# Side-chain replacements in an antibody Fv directed at a MoaD/ThiS family protein

The target was a MoaD/ThiS family protein from Aerophobetes bacterium: MPEVLVKFYAGLKEKIGKSEVAVKANNPKEAIDALKYKLGDNFSRWVLGKDGLIKDHYVFLVNEQIVNKENLNTKKLKEGDILHIFPPIAGG

The starting Fv, numbered sequentially along each chain, was: VH: QVQLQQSGADLVRPGASVKLSCTASGFRLTVHFMHWVKQRPEQGLEWIGRINPRNGDTKYAPKFQDKATLTADTSSNTAYLQLSSLTSEDTAVYYCGRDFLFESWGQGTTLTVSS VL: DIVMTQSQKLMSTSVGDRVSITCKASQIVSYFVAWYQQKPGQSPKPLIYLASNRATGVPDRFTGSGSGTDFTLTINNVQSDDLADYFCLQTVYLPYTFGAGTKLELK

This is the structural model for those sequences.
């Protein structure tokens, strides 16, 4: 399984208590599952909805590409990929 | 503490190739992407591409696909931009930057292509 | 390619003023816009990332706002040290693209 780096941005860094975490995963869905295991409620509470998927309005990137919820289990990851998790922007 | 030190100014002839360097200190290349940007007074800033030094993966802007080659040497903590078949249009300042947010920039390398 | 338009090439101001520099994307880029300051002979300096977050060491008189296509860099209480070129950058779609810049100068 490729090892990938997951980075957290803006206020999410403070809520998680880390700016980055390494996980092994073949796709973003597995990476999210690995993060749940590794970080527990600190990750799940802030990032995941009741369905166990990323909450609405969070943005998920693999390297430079946005990955929508429906593609989380189909996007293939490579060794050294960087995954980015961005919280929702303030509505104003 | 985080620094990107670029190679010095270079003067080259049309048709030649050049390899510009960007050496990192204060962090390891293996956990970041390295980006390159071209700046000319009248054309502004143009993104050339980026490399993942850990696995060698690259992405290029279409206009630079046949002009630029990005490489990295993790043992020397250095990223490289090679420019081929040089013309006067390649005269510019070239910057390296760390990650897609360009949190750190190198000091720039001035390249002059002249007969 | 996404075009980042900075409609004002040159803005004249006075010390103590409030200045707003705009940047418009040709497509929706969400909040993936950064702002940079560049002085003659120097590399760009990060000011704002992800539309509204100040980079380390940037004074709070610099603020970024906007999402989607319309973005603004606001400088409150302009200082003489703020006279420079200012560029926006979008980082959501390849190739990444910069605005042409806005030069801020004294009246």
């Amino acid at each position: 399984m490729p090892e990938v780096l997951v980075k957290f941005y803006a206020g999410l860094k403070e809520k998680i208590g880390k700016s980055e975490v390494a996980v092994k995963a073949n796709n973003p869905k597995e990476a999210i599952d690995a993060l749940k295991y590794k970080l527990g409620d600190n990750f799940s509470r802030w990032v995941l909805g009741k369905d166990g998927l990323i909450k609405d309005h969070y943005v998920f990137l693999v390297n430079e590409q946005i990955v929508n919820k429906e593609n989380l289990n189909t996007k293939k990851l490579k060794e050294g990929d960087i995954l980015h998790i961005f919280p929702p922007i303030a509505g104003g | 503490q985080v620094q990107l030190q670029q190679s010095g100014a270079d003067l080259v002839r049309p048709g030649a190739s050049v390899k510009l360097s960007c050496t990192a200190s204060g962090f390891r290349l293996t956990v970041h992407f390295m980006h390159w940007v071209k700046q000319r007074p009248e054309q502004g800033l143009e993104w050339i591409g980026r490399i993942n030094p850990r696995n060698g993966d690259t992405k290029y802007a279409p206009k630079f696909q046949d002009k630029a080659t990005l490489t990295a040497d993790t043992s020397s903590n250095t990223a490289y931009l090679q420019l081929s078949s040089l013309t006067s249009e390649d005269t510019a300042v070239y910057y390296c930057g760390r990650d897609f947010l360009f949190e750190s920039w190198g000091q720039g390398t001035t390249l002059t292509v002249s007969s | 390619d996404i075009v980042m338009t900075q409609s004002q090439k040159l803005m004249s101001t006075s010390v103590g003023d409030r200045v707003s520099i705009t940047c418009k994307a040709s497509q929706i880029v969400s909040y993936f816009v950064a702002w940079y300051q560049q002085k003659p002979g120097q590399s760009p300096k990060p000011l704002i990332y992800l539309a509204s977050n100040r980079a380390t060491g940037v004074p709070d008189r610099f603020t970024g706002s906007g999402s989607g296509t319309d973005f603004t860099l606001t400088i409150n209480n302009v200082q003489s040290d703020d006279l420079a070129d200012y560029f926006c950058l979008q980082t959501v779609y390849l190739p990444y693209t910069f605005g042409a810049g806005t030069k801020l100068e004294l009246k």

Every structure and binding effect described here was predicted by computation, and none was measured.

1. The variant with N to F at VH position 52 and L to W at VL position 50 was predicted to bind far worse than the starting design. VH N52, in CDR-H2, had hydrogen-bonded to the backbone of target G80, and VL L50, in CDR-L2, had packed against target F86. Both replacements added bulk, and phenylalanine cannot supply that hydrogen bond. The variant could not be placed reliably on the target, however, so the cause remained uncertain.

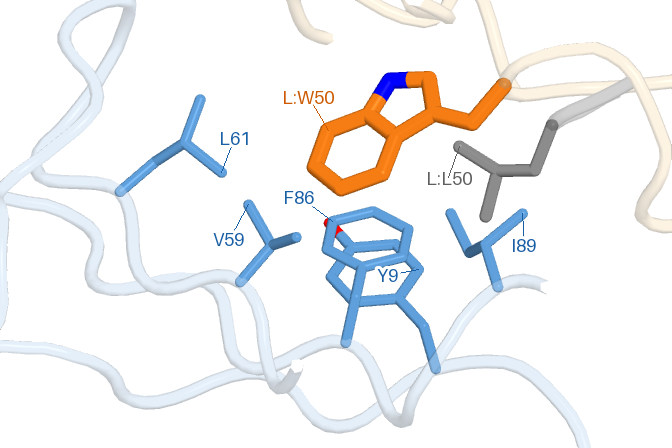
L to W at VL position 50 near target Y9, V59, L61, F86 and I89, with the old side chain gray, the new one orange and the target blue. Each close-up shows one of several predicted models, with close polar atoms joined by dashes; the text follows the consensus of the predictions, so the two can differ.

2. For F to K at VH position 33 with D to G at VH position 57, predicted binding was lower. VH F33, in CDR-H1, had rested against target N63 and I82. Lysine kept that packing, hydrogen-bonded to N63 and formed a salt bridge with target E64. Glycine, in CDR-H2, gave up the salt bridge from VH D57 to target K78. That loss may have outweighed the gains, but the replacements were not separated.

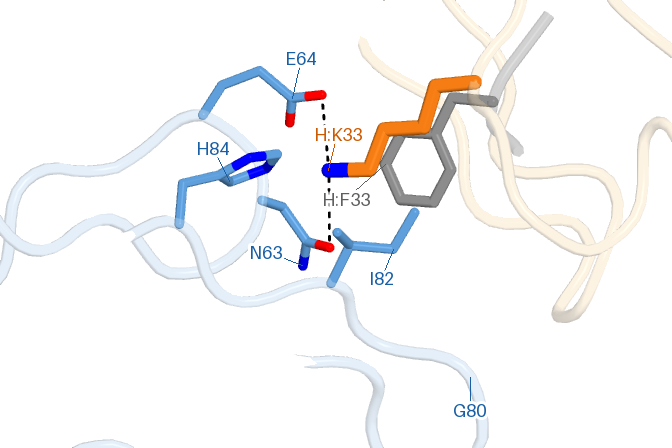
F to K at VH position 33, with target N63, E64 and I82.

3. F to A at VH position 33 gave essentially no change in predicted binding. Alanine only grazed target E64 and I82, while VH N55 gained packing against target G80. The ring apparently contributed little on balance at this partly polar site. The starting design remained the running best.

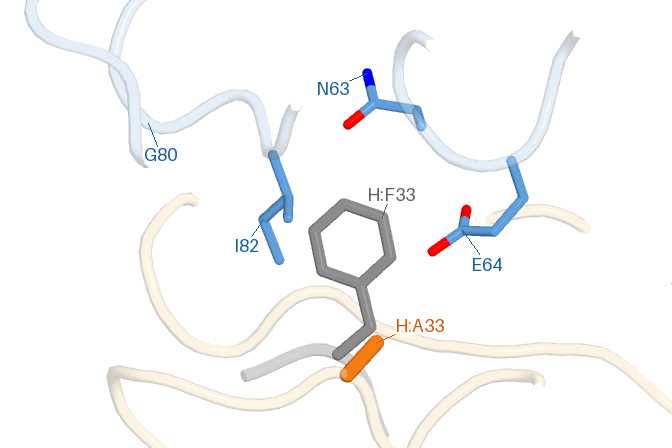
F to A at VH position 33, with target N63, E64 and I82.

4. Introducing F to Y at VH position 33 lowered predicted binding. Tyrosine stayed against target I82 and exchanged packing on N63 for a hydrogen bond. The contacts did not explain the decline, but they showed that an added hydrogen bond need not improve a design.

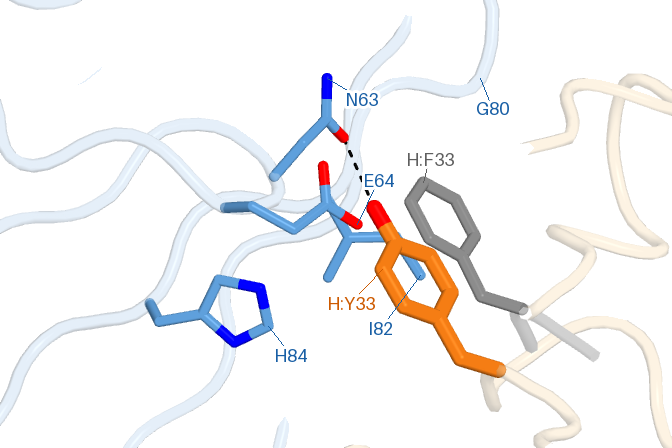
F to Y at VH position 33, with target N63, E64 and I82.

5. Swapped into the running best, H to F at VH position 32 and R to G at VH position 54 impaired modelled binding. In CDR-H1, phenylalanine packed against target K7, which histidine had only brushed. In CDR-H2, glycine lost the arginine's salt bridges to target E3 and E79 and its packing on G80. VL Y31 also lost contact with target F86 and the P87 backbone. Stripping the side chain from VH position 54 was a plausible cause, though not an isolated one.

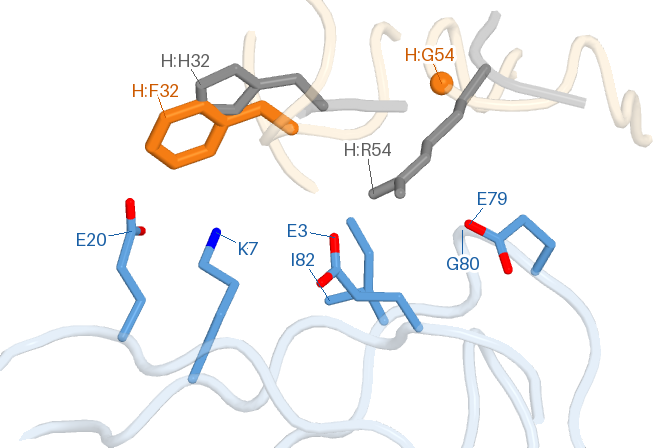
R to G at VH position 54 and H to F at VH position 32, with target E3, K7, E79 and G80.

6. The variant with F to P at VH position 100 was predicted to bind about as well as the running best, and was not retained. This CDR-H3 phenylalanine had lain against target H84 and F86. Proline packed against target Y9 instead, and VH N55 gained contact with target G80. An aromatic ring thus seemed dispensable here.

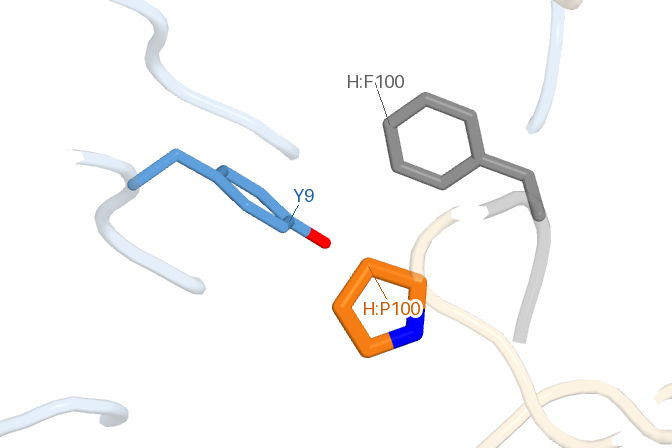
F to P at VH position 100 beside target Y9, with the old binder laid onto the new pose.

7. For V to H at VH position 31, predicted binding was higher. This CDR-H1 valine had scarcely reached target L5, K7 and I82. Histidine packed against L5 and hydrogen-bonded to target E20, while its backbone hydrogen-bonded to K7. A longer, polar side chain probably suited a site with a hydrophobic residue beside an acidic one. Elsewhere, VH K59 gained packing on target E64 and VL F32 lost it on target L61. This design became the running best.

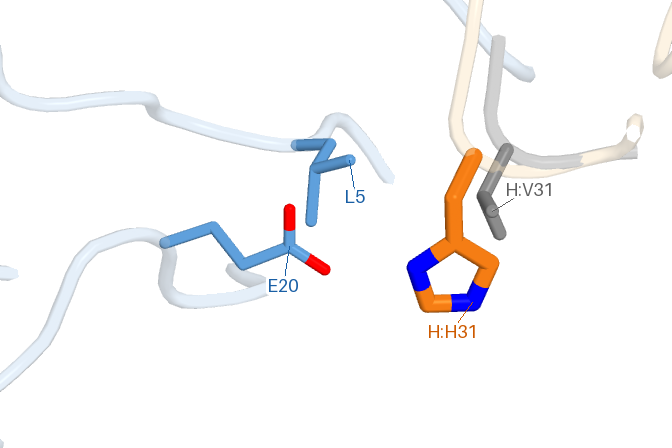
V to H at VH position 31, with target L5 and E20.

8. F to I at VH position 100 with L to F at VL position 50 gave a worse predicted binder. In the running best, VH F100 had packed against target Y9, H84 and F86, whereas isoleucine made only glancing contact with Y9, L61 and F86. VL F50 kept the leucine's packing on target F86 and I89 and added Y9. VH R54 lost its salt bridge to target E79. The branched isoleucine may have fitted poorly, although this pair alone could not establish that.

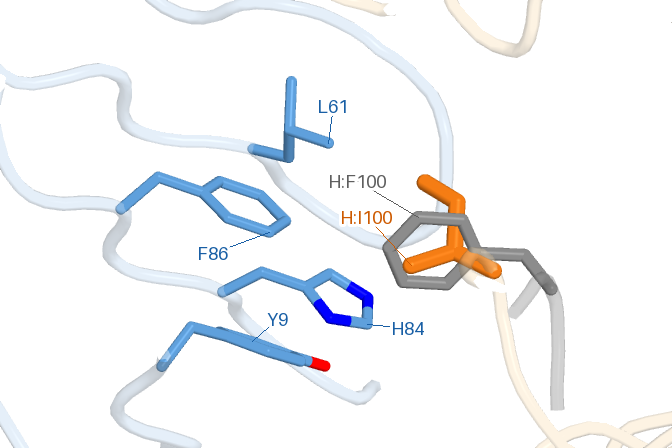
F to I at VH position 100, with target Y9, L61, H84 and F86.

9. Introducing R to T at VH position 28 and F to K at VH position 33 raised predicted binding. Position 28, in CDR-H1, made no lasting target contact before or after. VH K33 again added a hydrogen bond to target N63 and a salt bridge to E64 while packing against I82. Unlike in design 2, VH D57 was present, and it gained packing on target K78. Lysine's hydrocarbon stem and charged tip plausibly matched this mixed site, but an indirect effect of threonine could not be excluded. Both replacements entered the running best.

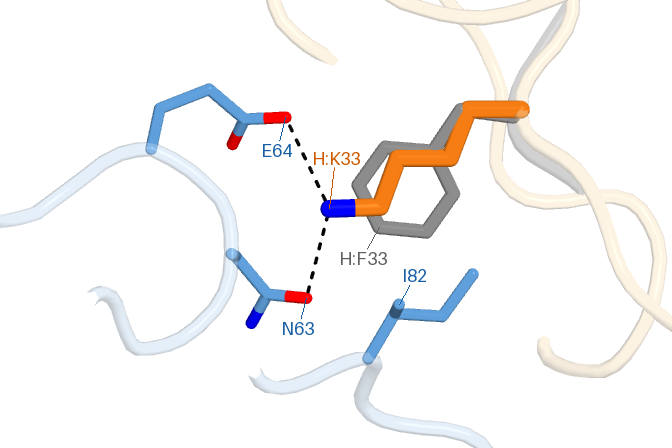
F to K at VH position 33, with target N63, E64 and I82.

10. Added to the running best, L to F at VH position 29 and S to L at VL position 30 boosted modelled binding. VH position 29, in CDR-H1, had no persistent target contact with either side chain. In CDR-L1, leucine lightly touched target V59 and I66, where serine had made no stable contact, and VL Y93 gained packing on I66. Better coverage of this hydrophobic patch may have helped, as might a change in loop shape. Both replacements were carried forward.

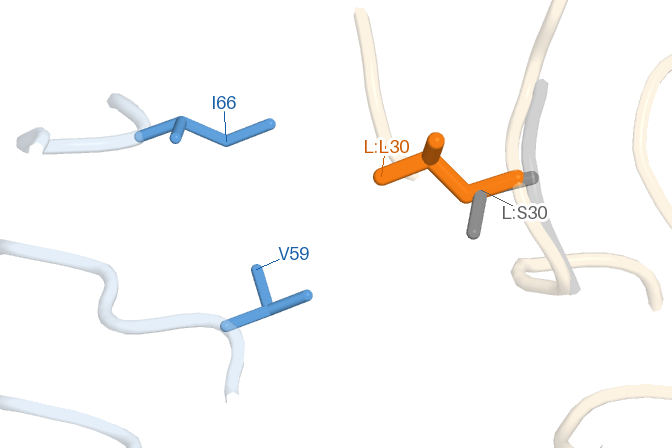
S to L at VL position 30, with target V59 and I66.

11. The variant with R to K at VH position 50 and N to S at VH position 52 was predicted to bind worse. In CDR-H2, lysine kept the salt bridge to target E64 and hydrogen-bonded to the N63 backbone, but lost the arginine's packing on E64. The shorter serine lost the hydrogen bond to the target G80 backbone. VH D57 also came close to the like-charged target D81, and VH R54 lost its salt bridge to target E79. These conservative replacements apparently unsettled a wider polar network.

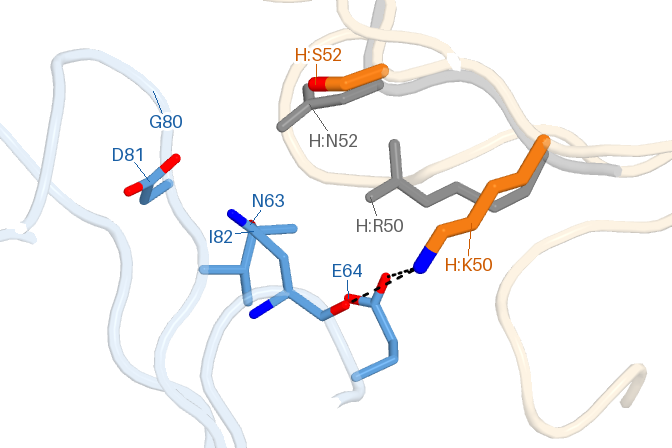
R to K at VH position 50 and N to S at VH position 52, with target N63, E64, G80 and D81.

12. For H to E at VH position 31 with F to I at VH position 100, computed binding was lower. Glutamate preserved the contacts with target L5 and K7, but put a negative charge beside E20, the histidine's former hydrogen-bond partner. Isoleucine again gave up firm packing, only skimming target Y9, L61 and H84. Charge repulsion, loose packing or both could have been responsible.

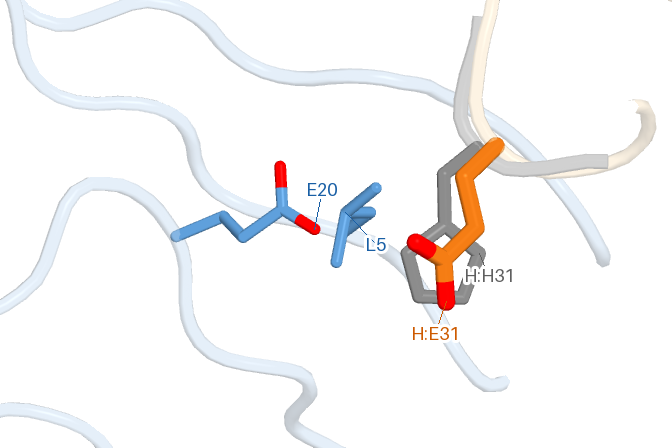
H to E at VH position 31, with target L5 and E20.

13. Y to F at VL position 31 with Y to F at VL position 96 gave no appreciable change in predicted binding. In CDR-L1, VL F31 lost the hydrogen bond to the target P87 backbone, but kept packing on F86 and I89 and added V59. In CDR-L3, VL F96 packed against target E64, which tyrosine had only grazed. Extra packing may have offset the missing hydrogen bond. Neither replacement was kept.

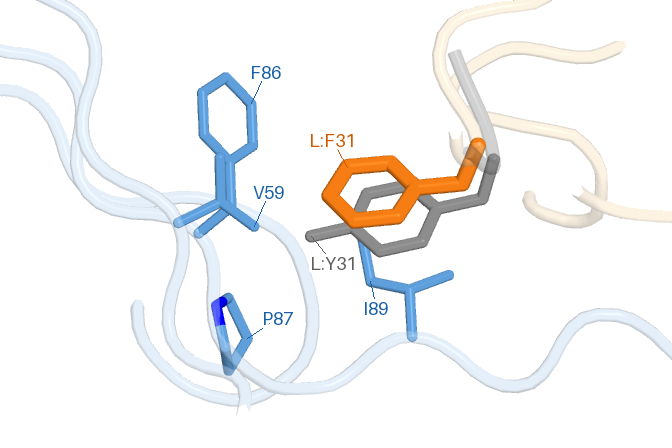
Y to F at VL position 31, with target V59, F86, P87 and I89.

14. Introducing R to Y at VH position 54 left predicted binding intact and the running best unchanged. The salt bridges to target E3 and E79 disappeared, as did that between VH D57 and target K78. Tyrosine instead hydrogen-bonded to E79 and packed against E79 and G80. Considered alongside design 5, this suggested that reach and polar contact mattered more here than positive charge.

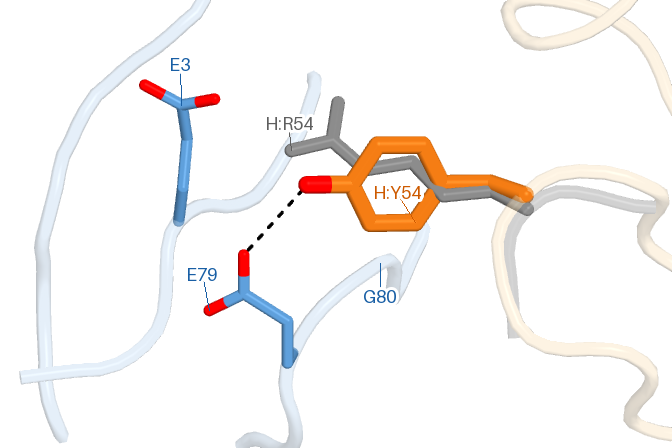
R to Y at VH position 54, with target E3, E79 and G80.

15. Swapped alone into the running best, L to F at VL position 50 did not alter modelled binding, and was not retained. Phenylalanine added target Y9 to the packing on F86 and I89, while VL Y31 lost its packing on F86. This neutral result pointed to VH I100 as the likelier liability in design 8, though the background differed. Since proline had been tolerated there, isoleucine's shape seemed more suspect than the absence of a ring.

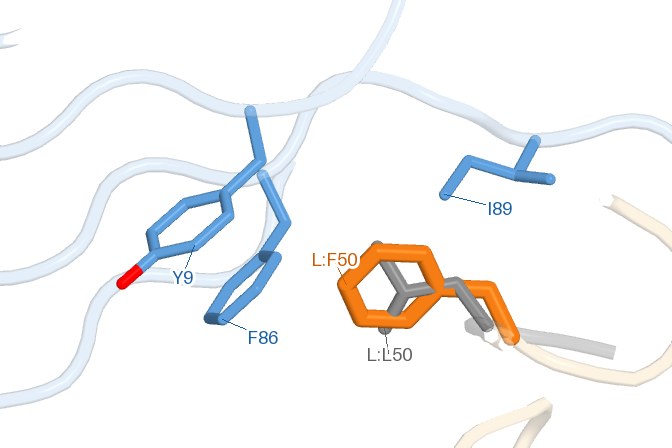
L to F at VL position 50, with target Y9, F86 and I89.

Design 10 was the best overall, with a confidently modelled interface and far better predicted binding than the start. It carried VH T28, F29, H31 and K33 and VL L30: VH: QVQLQQSGADLVRPGASVKLSCTASGFTFTHHKMHWVKQRPEQGLEWIGRINPRNGDTKYAPKFQDKATLTADTSSNTAYLQLSSLTSEDTAVYYCGRDFLFESWGQGTTLTVSS VL: DIVMTQSQKLMSTSVGDRVSITCKASQIVLYFVAWYQQKPGQSPKPLIYLASNRATGVPDRFTGSGSGTDFTLTINNVQSDDLADYFCLQTVYLPYTFGAGTKLELK

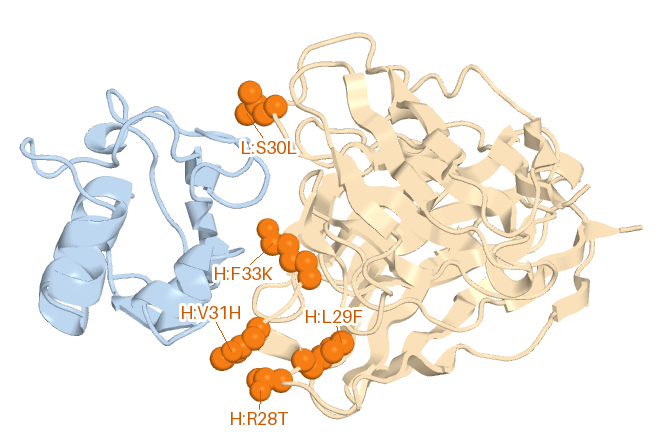
The final complex, with the target pale blue, the binder pale orange and side chains that differ from the start as orange spheres.

The predictions favored a binder that met the target's charged residues with polar partners. VH H31, the only gain shown in isolation, bridged target L5 and E20. VH K33 and R50 paired with target E64, and VH D57 and D99 with target K78 and K7. VH N52 and N55 bonded to the target backbone at G80 and E79, while VH position 54 accepted a long hydrogen-bond donor, arginine or tyrosine.

On the target's hydrophobic surface, the predictions favored nonpolar and aromatic side chains: VH F100 and L101 and VL Y31, F32 and L50 over Y9, V59, F86 and I89, and VL V92 and Y93 against I66, with VL L30 nearby. They disfavored tyrosine at VH position 33. Less certainly, because these came in pairs, they disfavored an acid at VH position 31, isoleucine at VH position 100, glycine at VH position 54 or 57, lysine at VH position 50, loss of VH N52, and tryptophan at VL position 50.